# Nanobody variants against a YgjP-like metallopeptidase

The target is a bacterial YgjP-like metallopeptidase domain-containing protein.

Target sequence: MKKAPPLDWIPLEEAVPVDLFKAEVQVWAQRLEVTPREIHLRPMKRKWASCSSRGRLTFDTGLLRQPATFRREVIVHELLHLKVPDHGPLFKALLKAYLAIDL

Starting nanobody, numbered sequentially along the chain: QGQLVESGGGLVQPGGSLRLSCADAGDTFRFSEAAWYRQAPGKERELVARISIHGSTDYADFVKGRFTISRDNAKSTLYLQMNSLKPEDTAMYYCARQGWMDDDELYWGQGTRVTVSA

Predicted complex (target, then binder):
Amino acid sequence: MKKAPPLDWIPLEEAVPVDLFKAEVQVWAQRLEVTPREIHLRPMKRKWASCSSRGRLTFDTGLLRQPATFRREVIVHELLHLKVPDHGPLFKALLKAYLAIDL
Amino acid sequence: QGQLVESGGGLVQPGGSLRLSCADAGDTFRFSEAAWYRQAPGKERELVARISIHGSTDYADFVKGRFTISRDNAKSTLYLQMNSLKPEDTAMYYCARQGWMDDDELYWGQGTRVTVSA
Repeated sequence: MKKAPPLDWIPLEEAVPVDLFKAEVQVWAQRLEVTPREIHLRPMKRKWASCSSRGRLTFDTGLLRQPATFRREVIVHELLHLKVPDHGPLFKALLKAYLAIDL
Repeated sequence: QGQLVESGGGLVQPGGSLRLSCADAGDTFRFSEAAWYRQAPGKERELVARISIHGSTDYADFVKGRFTISRDNAKSTLYLQMNSLKPEDTAMYYCARQGWMDDDELYWGQGTRVTVSA
């Protein structure tokens, strides 16, 4: 049988809690001055994240087990689509700029 | 979106091997499913293999264990190891990745030609 870790202890390799992840998304949403309509997590195969035309963000549940730097890249990248419609030079420049900002 | 550049195609005898590479200069390669497609003269483009964001692989039936798709996210590179090549494998081979904004749209490379002839 699988043993659960203590509530106040999370190993470096274990998943981030969903609530903490969603809070991280909201912090970045505020910084990018965008407002996602909904934030969901579900298993995905083709993308780590997706955005509907109405601003619903969906993230792959496996993202919770990825390094913090990768989670940040996916979050900022997906949120930036709410602000800039394509991956042109402006998108890339903004992505680099926002990812350079430490919180 | 990123630019995809295939390489490694060429002329090979039946039974030979080739290793195709696809470099993605874009910053989104590791965020998406990636795939190899091929198009023979007079035929429609068809899936050869794909690799999910989690590393799971899926192959077209005609591959029959002869090809292996892999990716190196640190180098933003997709690979296709092709063994036991047959004349019917002759085609242009294209690298593709899933777009973030377009549900069914793939972003394509320019292709690399593979010719298998006696």

Every verdict on binding here is computed from predicted structures, so neither the structures nor the outcomes are measurements.

## The CDR loops and the target's K45–W48 stretch

We begin with R30V/I53T, in the binder's CDR1 and CDR2, and the modelled interface deteriorates. One change removes a positive charge, and the other makes a hydrophobic side chain smaller and more polar. Neither this mutant nor the start can be placed reliably on the target, so contacts offer no explanation. The start remains the running best.

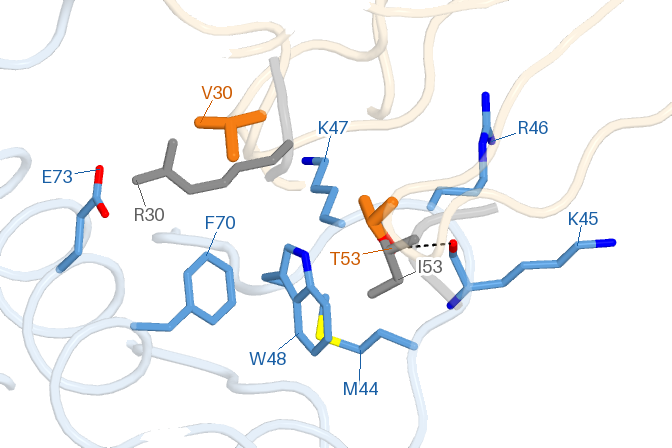
R30V/I53T near target M44–W48, F70 and E73, with old side chains gray, new ones orange and target residues blue. Each close-up shows one of several predicted models, with close polar atoms joined by dashes; the text goes by what most predictions agree on, which may be fewer bonds.

Next comes D27Y/E33D/I53Q/D102Q, spread over all three CDRs, and again the modelled interface deteriorates. Two acidic groups go, another is shortened, and position 53 turns polar. With the placement still uncertain, we cannot assign the loss to any one change, and we keep none.

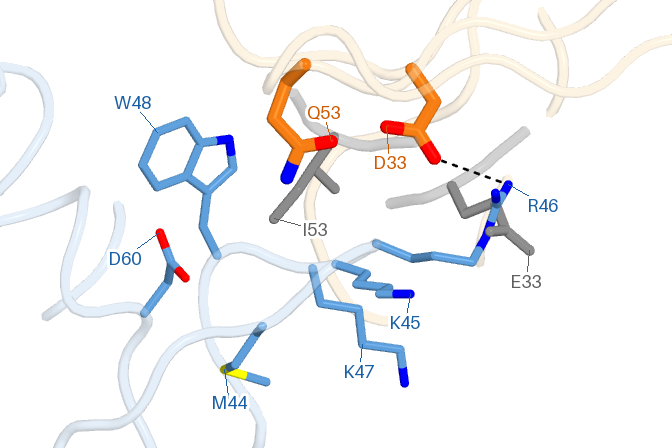
The E33D/I53Q changes, shown with target M44–W48 and D60.

Now take E33Q/Q98D, in CDR1 and CDR3. The modelled interface improves, and we have a new running best. The binder settles into a defined position, with its Q33 lying against target R46 and their backbones hydrogen-bonded, while binder D98 forms a salt bridge to the same arginine. In effect, a negative charge has moved between loops. It may meet this basic stretch better from position 98, although the two changes share the credit.

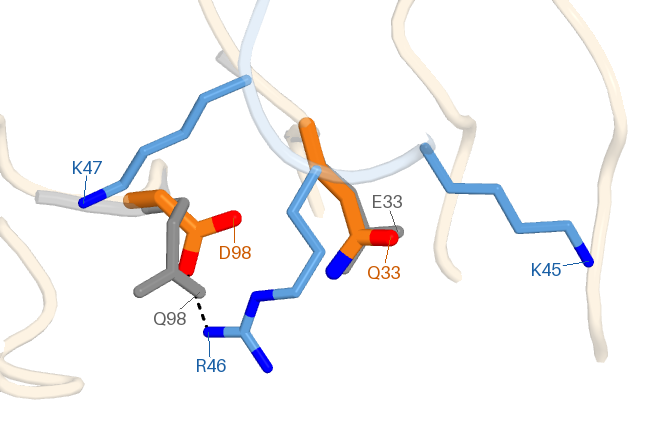
E33Q/Q98D beside target K45, R46 and K47.

With S52D in the binder's CDR2, the modelled interface improves again, and we carry the change forward. Both serine and aspartate rest against target K45, and no salt bridge appears. A plausible reading is a general attraction between the added negative charge and the target's run of K45, R46 and K47.

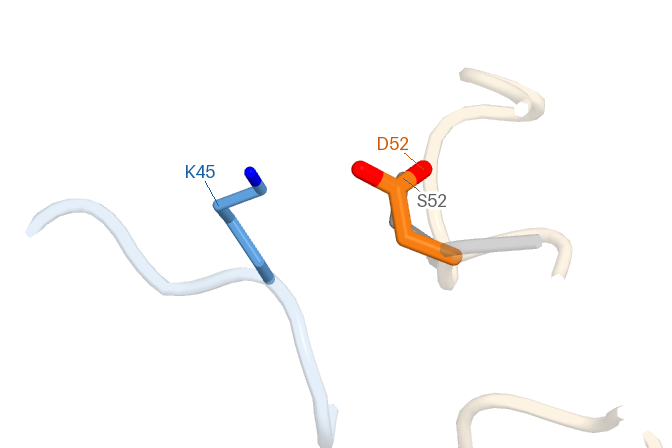
Binder S52D next to target K45.

What about I53D, one residue along? Here the modelled interface deteriorates sharply. In the running best, binder I53 shares a backbone hydrogen bond with target K45 and nestles against K45, K47, W48 and D60. With aspartate, the binder has no dependable placement. The site probably needs a nonpolar group against the tryptophan ring and the lysines' carbon chains, and target D60 may repel another acid. I53 stays.

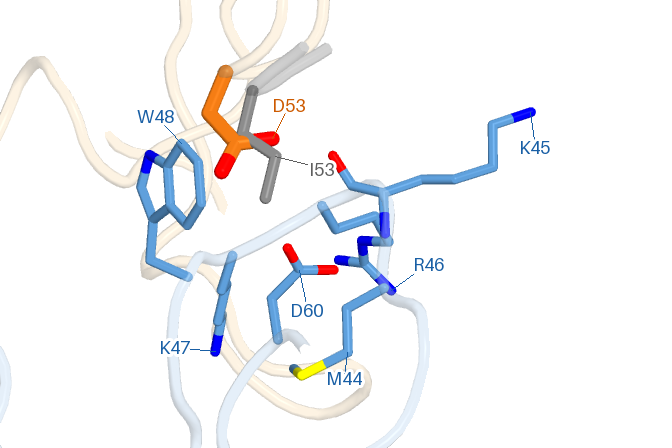
I53D, laid onto the earlier design's pose, among target M44–W48 and D60.

Over in CDR3, M101W leaves the modelled interface essentially unchanged. Either residue touches target H81 and hydrogen-bonds to target K47 through its own backbone. The larger ring seems to add nothing useful, so the running best keeps methionine.

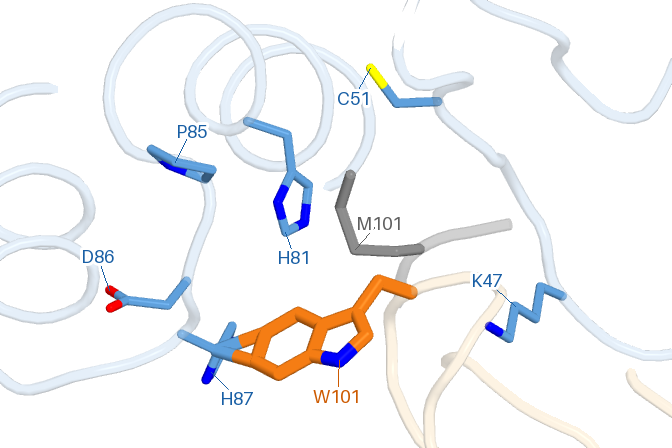
M101W with target K47, C51, H81 and P85–H87.

The next mutant, Q33Y/I53T/G99I/D102L, involves every CDR, and its modelled interface deteriorates badly. All four original residues have partners on the target: Q33 with R46, I53 around K45 and W48, G99 with K47, and D102 through hydrogen bonds to S50 and the S52 backbone. The mutant cannot be positioned with confidence. Crowding at 33 or 99, poorer packing at 53 or lost polarity at 102 could each contribute, and we leave all four changes behind.

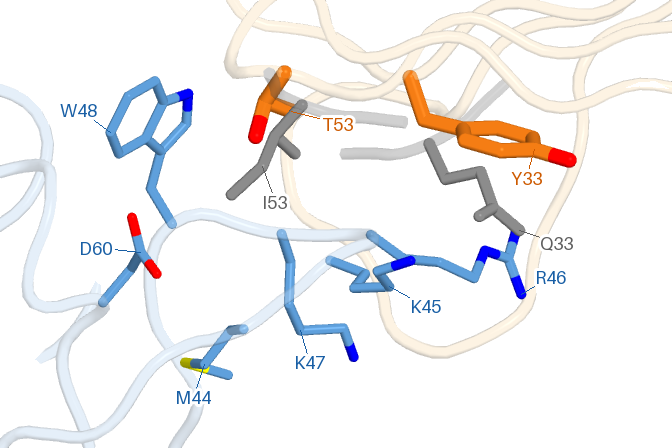
The Q33Y/I53T changes near target M44–W48 and D60.

## CDR1, CDR3 and the target helix around H77

Consider S32W in CDR1. The modelled interface improves, making this the running best. The serine only grazes target R46 and K47, whereas tryptophan lies against both K47 and H77. A large ring apparently fills the space between the target's loop and helix, enough to outweigh a lost hydrogen bond from binder D102 to the backbone of target S52.

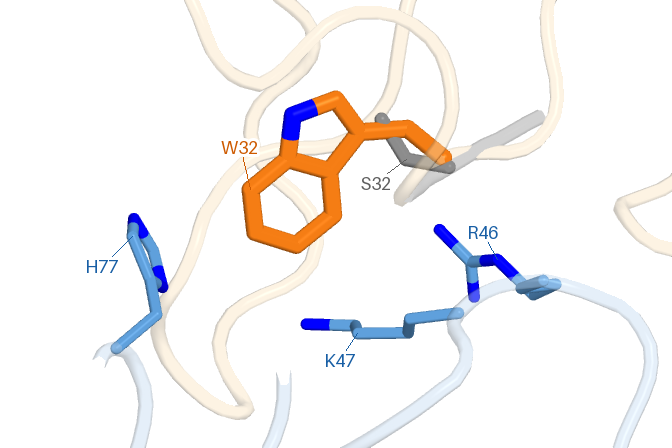
S32W alongside target R46, K47 and H77.

Next door, F31N makes the modelled interface deteriorate. Binder F31 sits against target F70, E73, V74 and H77, along one face of the helix. Asparagine keeps the backbone hydrogen bond with target W48 but gives up that packing. Because the backbone link survives, we can reasonably infer that the hydrophobic ring itself matters. We retain F31.

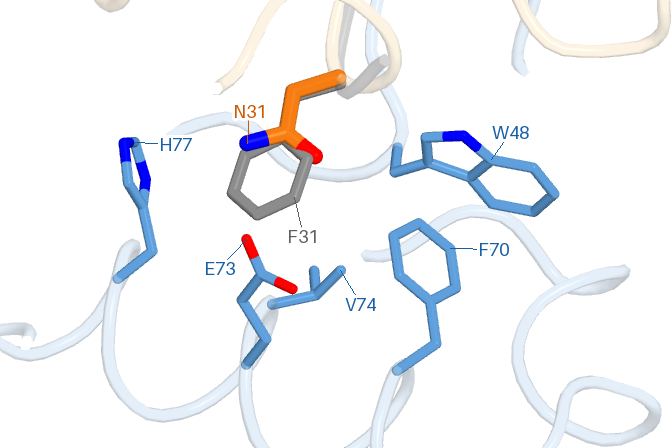
F31N with target W48, F70, E73, V74 and H77.

When Q33P/D52N alters CDR1 and CDR2 together, the modelled interface deteriorates severely. Binder Q33 had been paired with target R46 and binder D52 had rested on target K45, but now no trustworthy arrangement emerges. Proline has no backbone NH to donate and restricts the loop's shape, while asparagine removes a charge beside the lysine. Either could be responsible, and neither is kept.

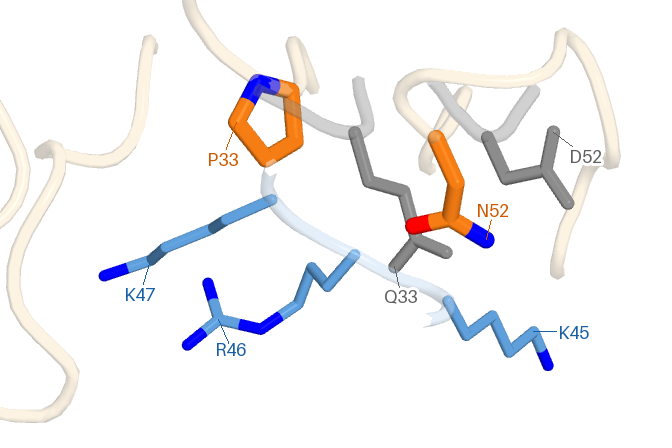
Q33P/D52N near target K45, R46 and K47.

Returning to CDR3 with M101G, we find the modelled interface about level. Glycine has no side chain, yet its backbone still hydrogen-bonds to target K47, just as methionine's does. Together with the tryptophan result, this suggests that position 101 works mainly through its backbone. The running best stands.

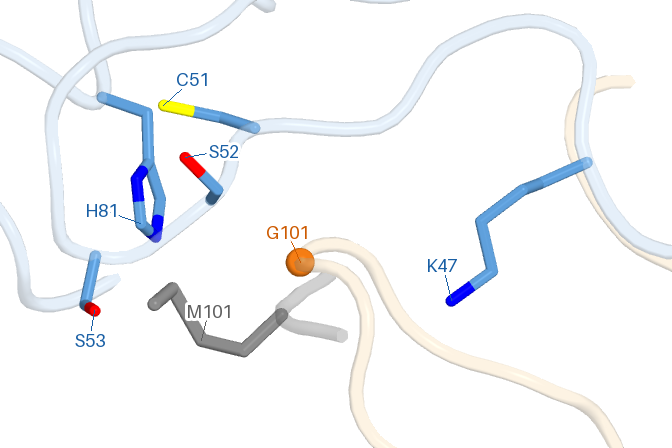
M101G beside target K47, C51–S53 and H81.

For T28D/G99E, in CDR1 and CDR3, the modelled interface deteriorates. Binder T28 had leaned on target H77, and the G99 backbone had hydrogen-bonded to target K47. The new acids only skim those partners and target H87, so we drop both. Negative charge near a basic patch is apparently not enough when close contacts are lost.

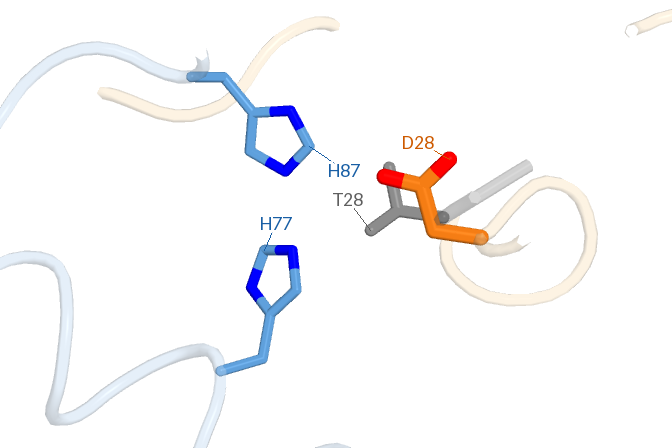
The T28D change with target H77 and H87.

## The loops facing target R46 and H87

Now we pair a CDR1 change with a CDR3 change in W32Y/D98T, and the modelled interface improves. Binder Y32 keeps the packing against target K47 and H77, extends it to H87, and hydrogen-bonds to both histidines. Binder T98 stays against target R46, trading the salt bridge for a hydrogen bond to its backbone.

Elsewhere, binder R97 gains a hydrogen bond to target H87, and the binder's D102 backbone gains one to target S50. A ring tipped with a hydroxyl plausibly suits the histidines, but neither change is tested alone. Both enter the running best.

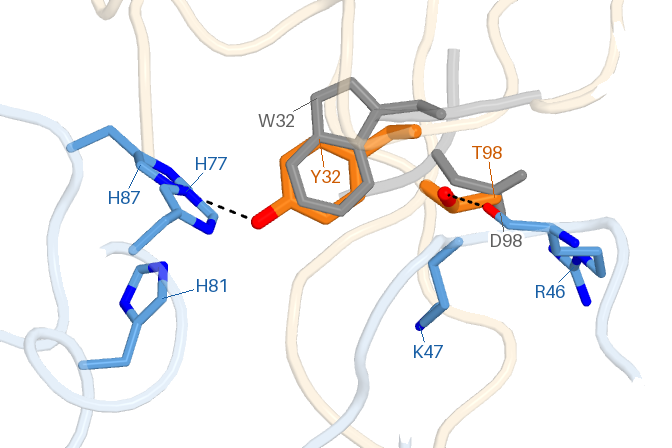
W32Y/D98T among target R46, K47, H77, H81 and H87.

Q33R/H54K puts positive charges into CDR1 and CDR2, and the modelled interface deteriorates steeply. Binder R33 retains the backbone pairing with target R46 but brings a like charge close to it. Binder K54 stays on target W48 and forms a salt bridge to D60, while losing the histidine's hydrogen bond to the target's M44 backbone.

Hydrogen bonds also vanish from binder A25, Y32 and R97 to target K92, H77 and H87, respectively. Repulsion may be shifting the whole binder, though we cannot separate the two changes. Neither goes forward.

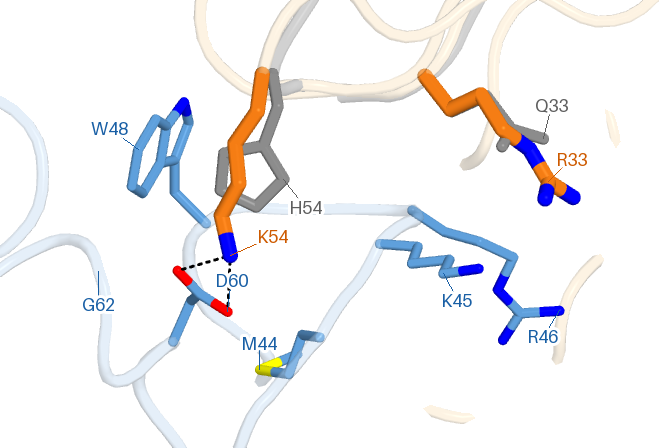
Q33R/H54K with target M44–R46, W48 and D60.

With Y32Q/M101W, in CDR1 and CDR3, the modelled interface also deteriorates greatly. Glutamine merely brushes target R46 and K47, giving up the tyrosine's packing and hydrogen bonds. Binder T28 and R97 lose their contacts with target H87, and binder R30 its packing on target F70.

There are gains: binder W101 keeps the backbone bond to target K47 and touches C51, S52 and P85 in place of S53, and binder W100 reaches target H87. Since M101W alone was neutral earlier, losing the ring at 32 is the likelier cause. We stay with the running best.

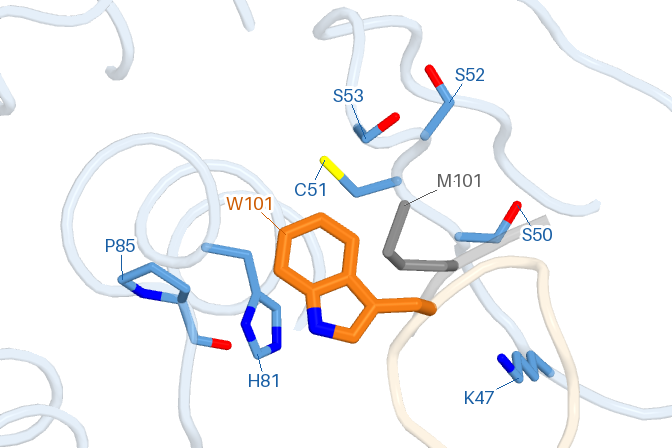
The M101W change near target K47, S50–S53, H81 and P85.

Our next mutant, T28S/T57A/T98D/M101R, spans the three CDRs. The modelled interface improves, and all four changes are adopted. Binder S28 hydrogen-bonds to target H87, which threonine simply touched. Binder D98 exchanges the bond to the target's R46 backbone for the salt bridge, and also meets K47. Position 57 makes no lasting contact either way, and binder R101 keeps its backbone bond to target K47 while leaving S53.

The binder's D103 backbone gains a hydrogen bond to target K47, but those from Y32 to the histidines and from the D102 backbone to target S50 disappear. With so many trades, the contacts do not single out a cause.

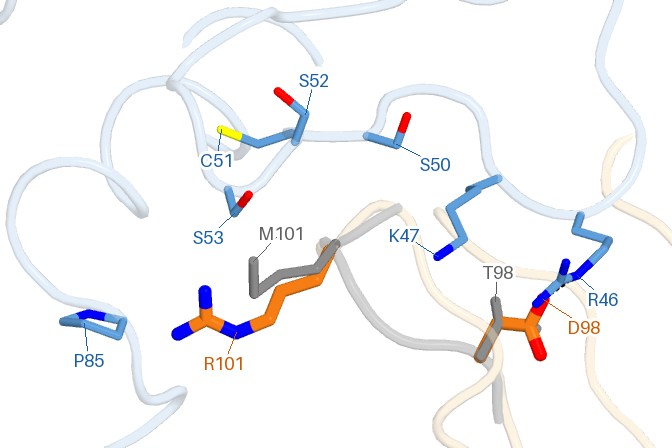
The T98D/M101R changes with target R46, K47, S50–S53 and P85.

Then take Q33P/D98N, in CDR1 and CDR3: the modelled interface deteriorates drastically, and we keep neither change. Both original residues hold target R46, one by backbone pairing and the other by a salt bridge, and the mutant has no reliable placement. Both mutants containing P33 behave this way, which casts suspicion on proline, but each also removes an aspartate.

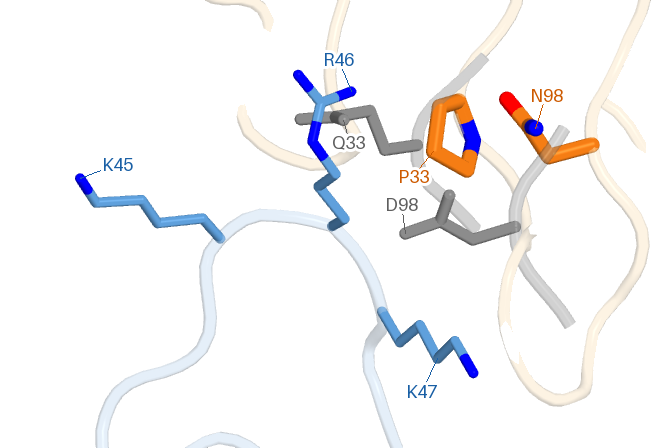
Q33P/D98N beside target K45, R46 and K47.

## The interface as a whole

The best design in this series carries T28S/S32Y/E33Q/S52D/T57A/Q98D/M101R. Its modelled interface is greatly improved over the start and is predicted with confidence.

Its sequence: QGQLVESGGGLVQPGGSLRLSCADAGDSFRFYQAAWYRQAPGKERELVARIDIHGSADYADFVKGRFTISRDNAKSTLYLQMNSLKPEDTAMYYCARDGWRDDDELYWGQGTRVTVSA

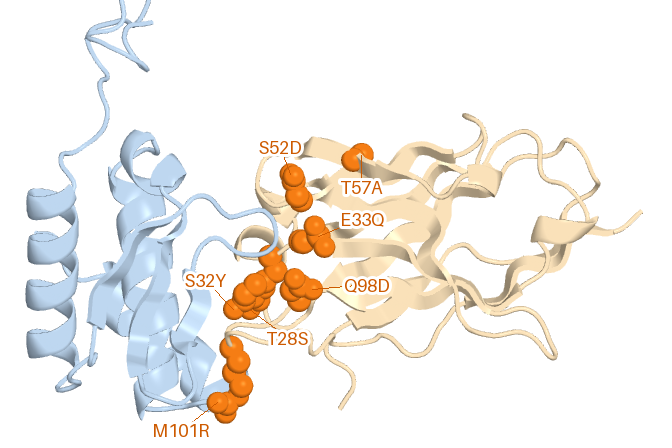
The whole final complex, with the target pale blue, the binder pale orange and side chains that differ from the start as orange spheres.

So what does this target want? The predictions favor a binder whose backbone at 31, 33 and 53 pairs with the target's K45–W48 stretch, with acids around it: binder D52 beside target K45, and binder D98 and D104 bridging to target R46. Threonine also appears workable at 98, and neutral glutamine fares best at 33.

They also favor hydrophobic packing, with binder I53 against target W48, binder F31 on the helix, and an aromatic ring at 32 between target K47 and H77. In the best model, a small polar residue at binder 28 meets target H87, binder R30 forms a salt bridge to target E73, and binder W100 and D102 pair with the backbone of target C51. Position 101 tolerates very different side chains.

The predictions argue against an acid at 53 and a small polar residue at 31. On the less direct evidence of combined changes, they also disfavor proline or positive charge at 33, losing the ring at 32, and replacing G99 with something bulky.